The target is the Fe2OG dioxygenase domain of the Escherichia coli DNA repair enzyme AlkB: QPDACLINRYAPGAKLSLHQDKDEPDLRAPIVSVSLGLPAIFQFGGLKRNDPLKRLLLEHGDVVVWGGESRLFYHGIQPLKAGFHPLTIDCRYNLTFRQAG

The starting binder is an antibody Fv: VH: EVQLVQSGAEVKKPGASVKVSCKASGYTFTKYYMHWVRQAPGQGLEWIGGIKPRYGKPFYRRKFQGRVTMTADTSTSTVYMELSSLRSEDTAVYYCAREEILYYKVDYWGQGTLVTVSS VL: DVQVTQSPSSLSASVGDRVTITCRSSESLLNDFGISYLSWYLHKPGKAPQLLIYEASIRESGVPDRFSGSGSGTDFTLTISSLQPEDFATYYCQQTGKDPYTFGQGTKVEIK

Co-folded model of the target and the binder:
């Protein structure tokens, strides 16, 4: 059951470099990510940094869950394309729910 | 099958405005950007601007700022481009073109609309 | 604005020839994920442009394998390995990695 929520705001040009989410005490607990606002290109690979990457377009209201094997996949967000959304105007928010402790 | 069907050719005088339509079918209209690109006689392709239809706020190349308006009607899956204060150098074939956002690729184009500006 | 410049402006070739067209960007188009957003189009008079290559090297679905793209960052190449009669056209590169999107000036491939 999640006990923490991280909120990240992405302005145009903001990105998230390829990384793993491995700092939590119980890695069997899934991570739930909610996208709000501008669309973003989510990239994800596998357990090794150099594994081939796949893409998923994350739009307002999309939910992504990393669980099981995917919990530790390398992933990132390409630089955000400028645009407009009526609720966020000119940006994207990501809400990440996790069991931190 | 993806189709972009544009309105017919237009003949205009300098100083007038023209509004070109682009009706989309065969895909989810609101999931893609729509761009406008023109080609003047003897010239290359020139990007004018684009719009994501769901949200309605376009982005224009600086050269056209103040003279171009792009709008979208999601109920008819149609994008419009209006160019005002026409000059003879605005004579061109105008294309609408769809962008698949995930790959930043402009993959399907309309048939083109010839706009002729002459006295 | 990012400028993209094609070379040559025109060329004459015969059916079966190997044709190479280059595109140079005034700024690097390479992003942190190793992607350069550069596309190639074929355009014939009276027809809509046709996408051939995106992301510098990926062939669009339905495009014959004689078309290939290469390059990264600032220097890009479109190659037609064996020119066919339907390939006589004007070719354009376009960058979509930075706003505003910009096209090269075009390369006209004519029958010798």
């Amino acid at each position: 059951q999640p006990d923490a929520c991280l909120i990240n705001r992405y302005a145009p040009g903001a990105k998230l470099s390829l990384h793993q989410d491995k700092d939590e005490p119980d890695l069997r607990a899934p991570i739930v990510s909610v996208s709000l606002g501008l669309p973003a290109i989510f990239q994800f690979g596998g357990l090794k940094r150099n594994d081939p990457l796949k893409r998923l377009l994350l739009e307002h209201g999309d939910v992504v869950v990393w669980g099981g094997e995917s919990r530790l996949f390398y992933h990132g967000i390409q630089p955000l394309k400028a645009g407009f959304h009526p609720l966020t105007i000119d940006c994207r928010y990501n809400l990440t729910f996790r069991q931190a402790g | 099958e993806v189709q972009l069907v544009q309105s017919g050719a237009e003949v205009k005088k300098p100083g007038a405005s023209v509004k070109v339509s682009c009706k989309a079918s065969g895909y989810t209209f609101t999931k893609y950007y729509m761009h406008w690109v023109r080609q003047a006689p003897g010239q290359g392709l020139e990007w004018i601007g684009g719009i994501k239809p769901r949200y309605g706020k376009p982005f224009y190349r600086r050269k056209f700022q103040g003279r171009v308006t792009m709008t979208a009607d999601t109920s008819t899956s149609t994008v419009y481009m209006e160019l005002s204060s026409l000059r003879s150098e605005d004579t061109a074939v105008y294309y609408c073109a769809r962008e698949e956002i995930l790959y930043y690729k402009v993959d399907y184009w309309g048939q083109g609309t010839l706009v002729t500006v002459s006295s | 604005d990012v400028q993209v410049t094609q070379s040559p402006s025109s060329l004459s070739a015969s059916v079966g020839d190997r044709v190479t067209i280059t595109c140079r960007s005034s700024e690097s188009l390479l992003n942190d994920f190793g992607i350069s957003y550069l596309s190639w189009y074929l355009h014939k008079p009276g027809k809509a442009p046709q996408l051939l290559i995106y992301e510098a090297s990926i062939r669009e679905s339905g495009v014959p394998d004689r078309f290939s793209g290469s390059g990264s960052g600032t220097d890009f190449t479109l190659t037609i390995s064996s020119l066919q009669p339907e390939d006589f056209a004007t070719y354009y590169c376009q960058q979509t990695g930075k706003d505003p999107y910009t096209f090269g000036q075009g390369t006209k491939v004519e029958i010798k």

Residues are numbered sequentially along each chain, not by an antibody scheme, and binder residues are labelled VH or VL. The site spans several target strands and their adjoining loops. CDR-H3 lies across target Ile41 and Arg55 to Leu57, CDR-H2 meets the loop from Phe84 to Pro86, and CDR-L1 covers a patch around Leu18, Gln43 and Gln78. Target Lys15, Arg55, Glu59 and Lys81 form salt bridges with the antibody. All structures and changes in binding described here are computational predictions, not experimental observations. Each design is built on and compared with the best so far, called the baseline.

The first design combines VH I101M + VL F33Q. In the baseline, VH Ile101 in CDR-H3 rests against target Leu57, while VL Phe33 in CDR-L1 covers target Leu18, Gln43 and Gly76 to Gln78. The pair comes out behind in the prediction. The methionine keeps Leu57 and reaches target Pro39, but the glutamine touches only Gln43, to which it hydrogen-bonds. Elsewhere, VH Leu102 leaves target Ile41 and VL Asp99 gains a salt bridge to target Lys81. Lost aromatic packing is a plausible cause, although the two substitutions cannot be separated here.

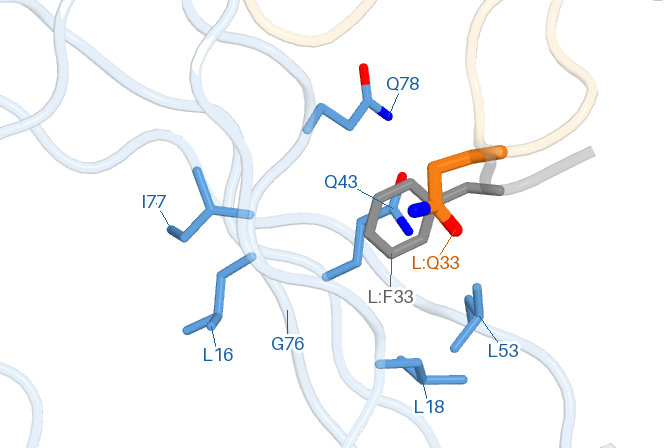
VL F33Q, with the old side chain in gray, the new one in orange, and target residues including Leu18, Gln43 and Gln78 in blue. The close-ups each come from a single predicted structure, whose polar contacts are dashed; a bond that most other predictions lack is treated as absent in the text.

VH K52L replaces a CDR-H2 lysine that forms a salt bridge with target Glu59. The design scores about level with the baseline and is not kept. The leucine finds no stable partner and VH Tyr104 loses contact with target Lys81, but VH Arg54 takes over the bridge to Glu59, which may explain why the lysine is dispensable.

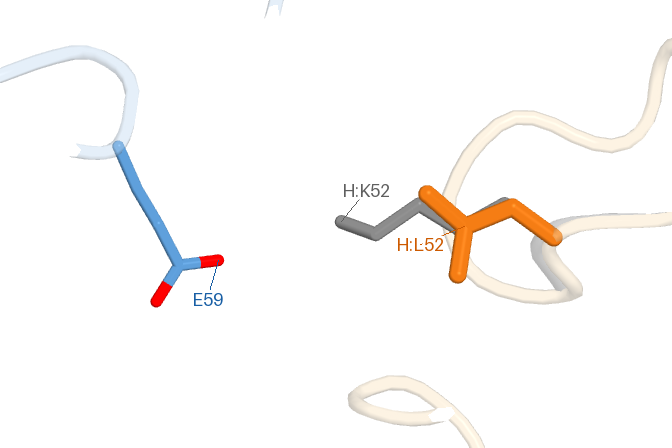
VH K52L, shown with target Glu59.

In CDR-L2, VL E55Q puts a neutral amide in place of the carboxylate that pairs with target Arg55. This design scores far below the baseline. No reliable pose emerges, so its contacts cannot be described. Since glutamine is close to glutamate in size and shape, the negative charge is probably what matters.

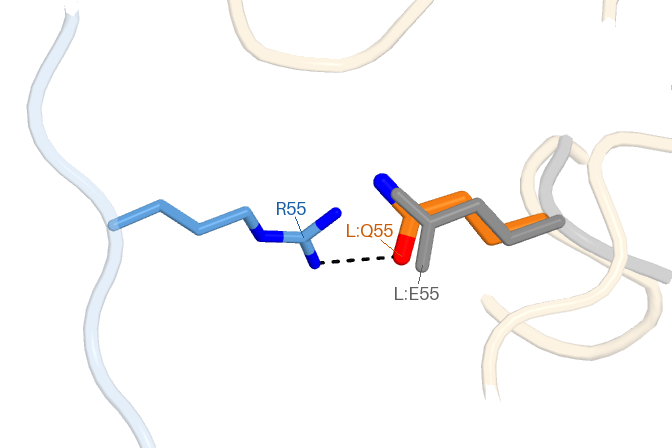
VL E55Q, shown with target Arg55.

VL F33S exchanges the ring lying over target Leu18, Gln43 and Gly76 to Gln78 for a small polar side chain. It comes out behind in the prediction. The serine hydrogen-bonds to Gln43 and VL Ile35 settles against target Arg55, but the ring's packing is gone. So are the hydrogen bonds from VL Asn31 to Gln78 and from the VH Leu102 backbone to Arg55. A polar contact seems a poor substitute for broad coverage of this patch.

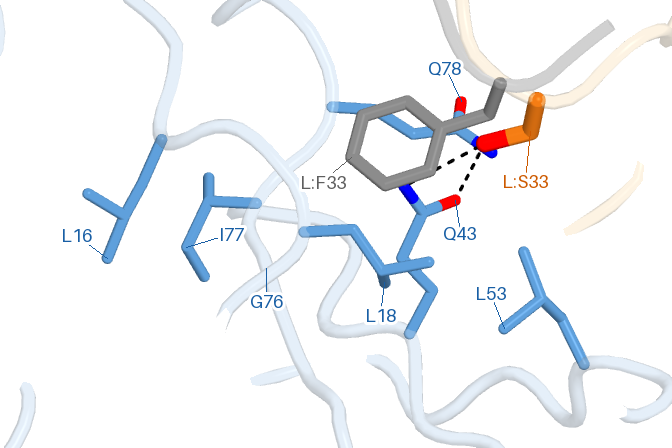
VL F33S, with target residues including Leu18, Gln43 and Ile77.

VL I35W enlarges a CDR-L1 residue that only grazes target Gln43, Arg55 and Gln78. The result scores below the baseline. The tryptophan lies against Arg55 and Gln78, but VL Asn31 and VL Tyr37 both lose their hydrogen bonds to Gln78, and VH Ile101 leaves target Leu57. The indole appears to gain its contacts by disturbing those of its neighbours.

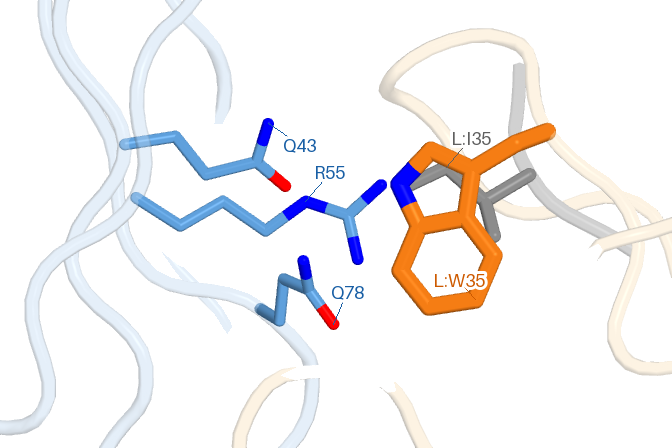
VL I35W, shown with target Gln43, Arg55 and Gln78.

VL F33Y adds a hydroxyl to the ring that covers target Leu18, Gln43 and Gly76 to Gln78. The design comes out ahead in the prediction and becomes the baseline. The tyrosine retains that packing, extends it to target Leu53, and hydrogen-bonds to the backbone of target Leu16 and Ile77. It probably suits the patch because it preserves the fit of the ring, adding polar contacts without displacing anything else.

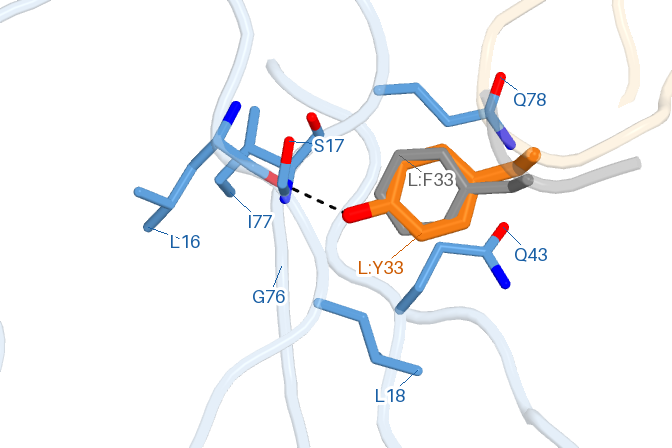
VL F33Y, with target residues including Leu16, Leu18 and Ile77.

On this background, VL E55R reverses the charge of the glutamate that bridges to target Arg55. The design falls far behind in the prediction, and the antibody cannot be placed on the target with confidence. Two arginines would be expected to repel, but the neutral glutamine also fared very poorly, so loss of the salt bridge may be explanation enough.

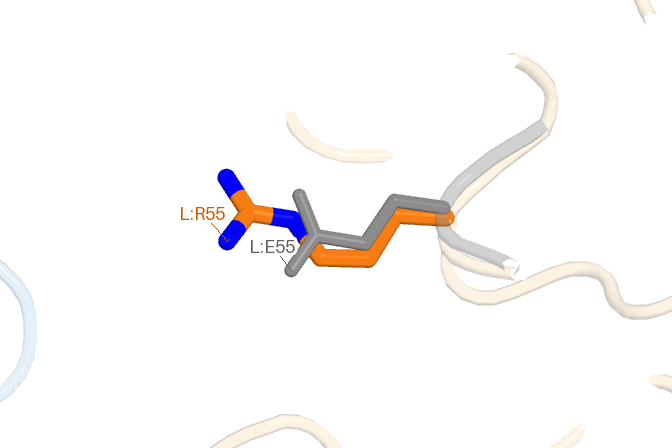
VL E55R, with the old binder laid onto the new pose and no target residue near enough to be drawn.

VH L102W alters a CDR-H3 leucine that nestles among target Ile41, Arg55, Leu56 and Leu57 and makes a backbone hydrogen bond to Arg55. It scores far below the baseline. There is no dependable pose to inspect, but a reasonable inference is that the large, rigid indole cannot fit where the leucine holds the loop close to the target strand.

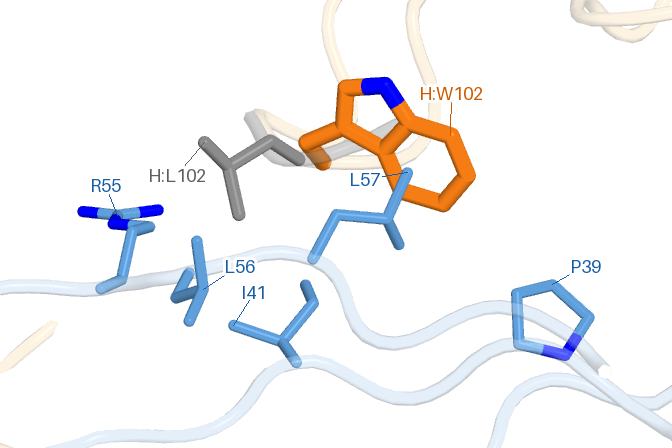
VH L102W, shown with target Pro39, Ile41 and Arg55 to Leu57.

VL I35D introduces a negative charge where the isoleucine lightly brushes target Gln43, Arg55 and Gln78. The design comes out behind in the prediction. The aspartate does form a salt bridge with Arg55, but VL Asn31 loses its hydrogen bond to Gln78 and VH Tyr104 parts from target Lys81. Because Arg55 already pairs with VL Glu55, another acid may add too little to cover these losses.

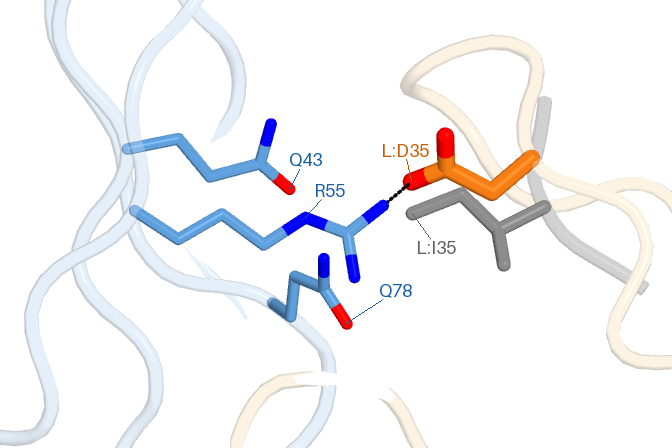
VL I35D, shown with target Gln43, Arg55 and Gln78.

VL I35H places an imidazole at the same position, where the isoleucine has only marginal contact with target Gln43, Arg55 and Gln78. It scores slightly below the baseline. The histidine hydrogen-bonds to both glutamines and leans on Arg55, while VL Tyr37 gains a hydrogen bond to Arg55 and VL Asp99 one to the backbone of target Ala82. However, the bonds from the VH Leu102 backbone to Arg55 and from VL Asn31 to Gln78 disappear. Tryptophan, aspartate and histidine all cost that Asn31 bond, suggesting that isoleucine is useful because it leaves the surrounding network intact.

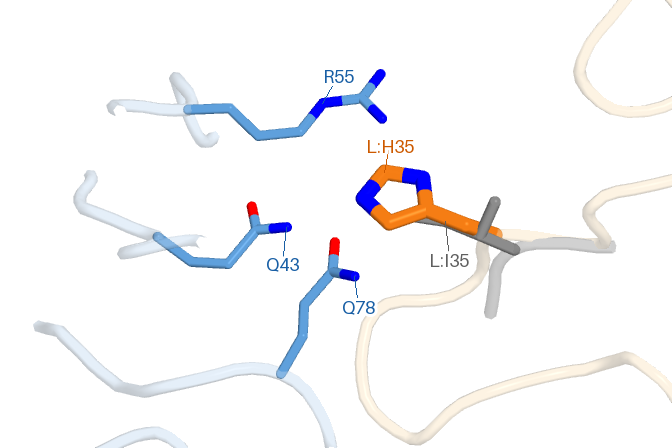
VL I35H, shown with target Gln43, Arg55 and Gln78.

VH Y33E changes a CDR-H1 tyrosine that lies against target Lys81 in the starting complex but only skims target Ala82 in the current baseline. The design comes out slightly ahead in the prediction and is carried forward. The glutamate forms a salt bridge with Lys81, apparently turning a marginal contact into a useful one. The gain may be small because VH Glu99 already pairs with that lysine.

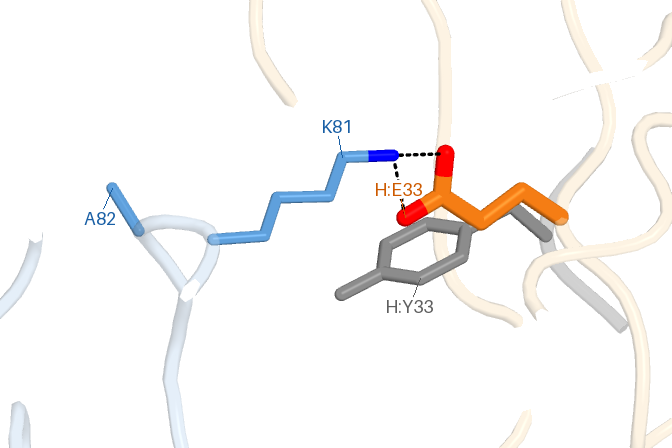
VH Y33E, shown with target Lys81 and Ala82.

VL Y33F restores the original phenylalanine, removing the hydroxyl from a tyrosine that hydrogen-bonds to the backbone of target Leu16 and Ile77. The design scores about the same as the baseline, which keeps its tyrosine. The ring still covers target Leu18, Gln43 and Gly76 to Gln78, though the hydrogen bonds and the contact with target Leu53 are lost, and VH Ile101 leaves target Leu57. The contacts do not explain why the hydroxyl helps earlier yet is dispensable here. Its benefit is therefore less certain than that of the ring.

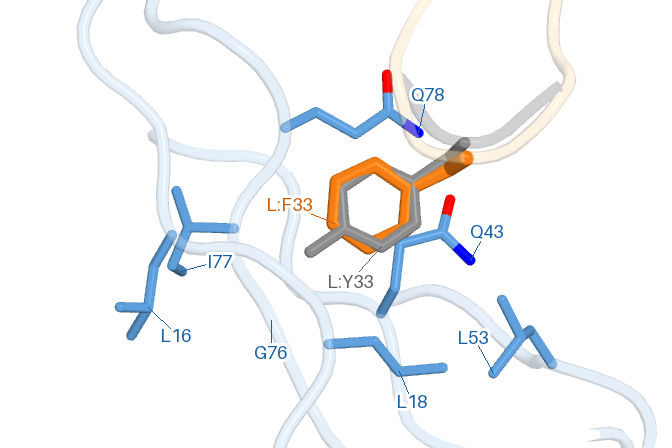
VL Y33F, with target residues including Leu16, Leu53 and Ile77.

VL Y33W substitutes a larger aromatic for the same tyrosine, with its backbone hydrogen bonds and its packing around target Leu18, Gln43 and Leu53. This design scores below the baseline. The tryptophan spreads to target Leu16 and Pro79 but gives up Leu18 and the hydrogen bonds. Nearby, VL Asn31 loses its bond to target Gln78 and VL Asp32 its packing against target Lys15, although VH Lys52 gains contacts with target Ala82 and Gly83. The patch seems to favour a six-membered ring over sheer aromatic area.

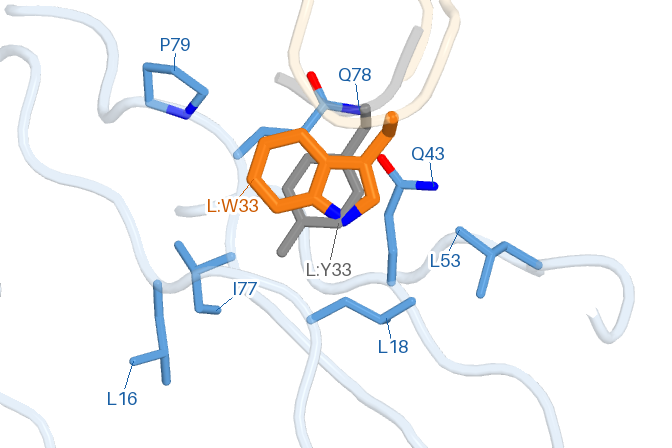
VL Y33W, with target residues including Leu16, Leu18 and Pro79.

The next design combines VH K52L + VH E100D. In the current baseline, VH Lys52 only just reaches target Pro39, and VH Glu100 in CDR-H3 has no persistent contact with the target. The pair comes out ahead in the prediction and becomes the baseline. The leucine now sits against target Gly83 and Phe84, the aspartate still has no stable target partner, and VH Ile101 gains contacts with target Pro39 and Lys81. Added nonpolar packing is a plausible reason, and the shorter acid may adjust CDR-H3 indirectly. Since K52L alone is neutral on an earlier background and E100D is not tested alone, neither can be given the credit.

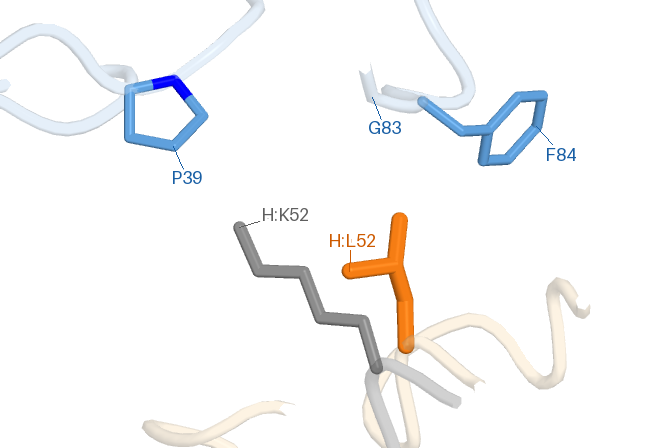
VH K52L, shown with target Pro39, Gly83 and Phe84.

This design is the best overall and comes out far ahead of the starting antibody in the prediction, with a confidently modelled interface. It carries VH Y33E + VH K52L + VH E100D + VL F33Y, giving the sequence: VH: EVQLVQSGAEVKKPGASVKVSCKASGYTFTKYEMHWVRQAPGQGLEWIGGILPRYGKPFYRRKFQGRVTMTADTSTSTVYMELSSLRSEDTAVYYCAREDILYYKVDYWGQGTLVTVSS VL: DVQVTQSPSSLSASVGDRVTITCRSSESLLNDYGISYLSWYLHKPGKAPQLLIYEASIRESGVPDRFSGSGSGTDFTLTISSLQPEDFATYYCQQTGKDPYTFGQGTKVEIK

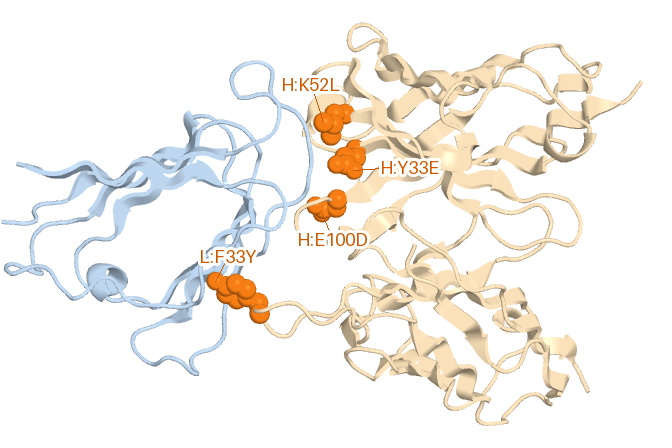
The final complex, with the target in pale blue, the binder in pale orange, and side chains that differ from the start as orange spheres.

Taken together, the predictions favour a binder that meets the target's basic residues with acids and its nonpolar patches with side chains of matching size. The strongest preferences are for a negative charge at VL 55, opposite target Arg55, and for leucine over tryptophan at VH 102, against target Ile41 and Arg55 to Leu57. VL 33 is best filled by tyrosine or phenylalanine, with a possible edge for tyrosine. Glutamate at VH 33 adds a little by joining VH Glu99 at target Lys81. Leucine at VH 52, which joins VH Tyr55 on target Phe84, is favoured in combination with aspartate at VH 100.

The predictions argue against neutralising or reversing VL Glu55, placing a small polar residue at VL 33, or introducing tryptophan at VL 33, VL 35 or VH 102. They also favour leaving VL Ile35 alone, since the new contacts made from that position come at the expense of existing hydrogen bonds to target Gln78.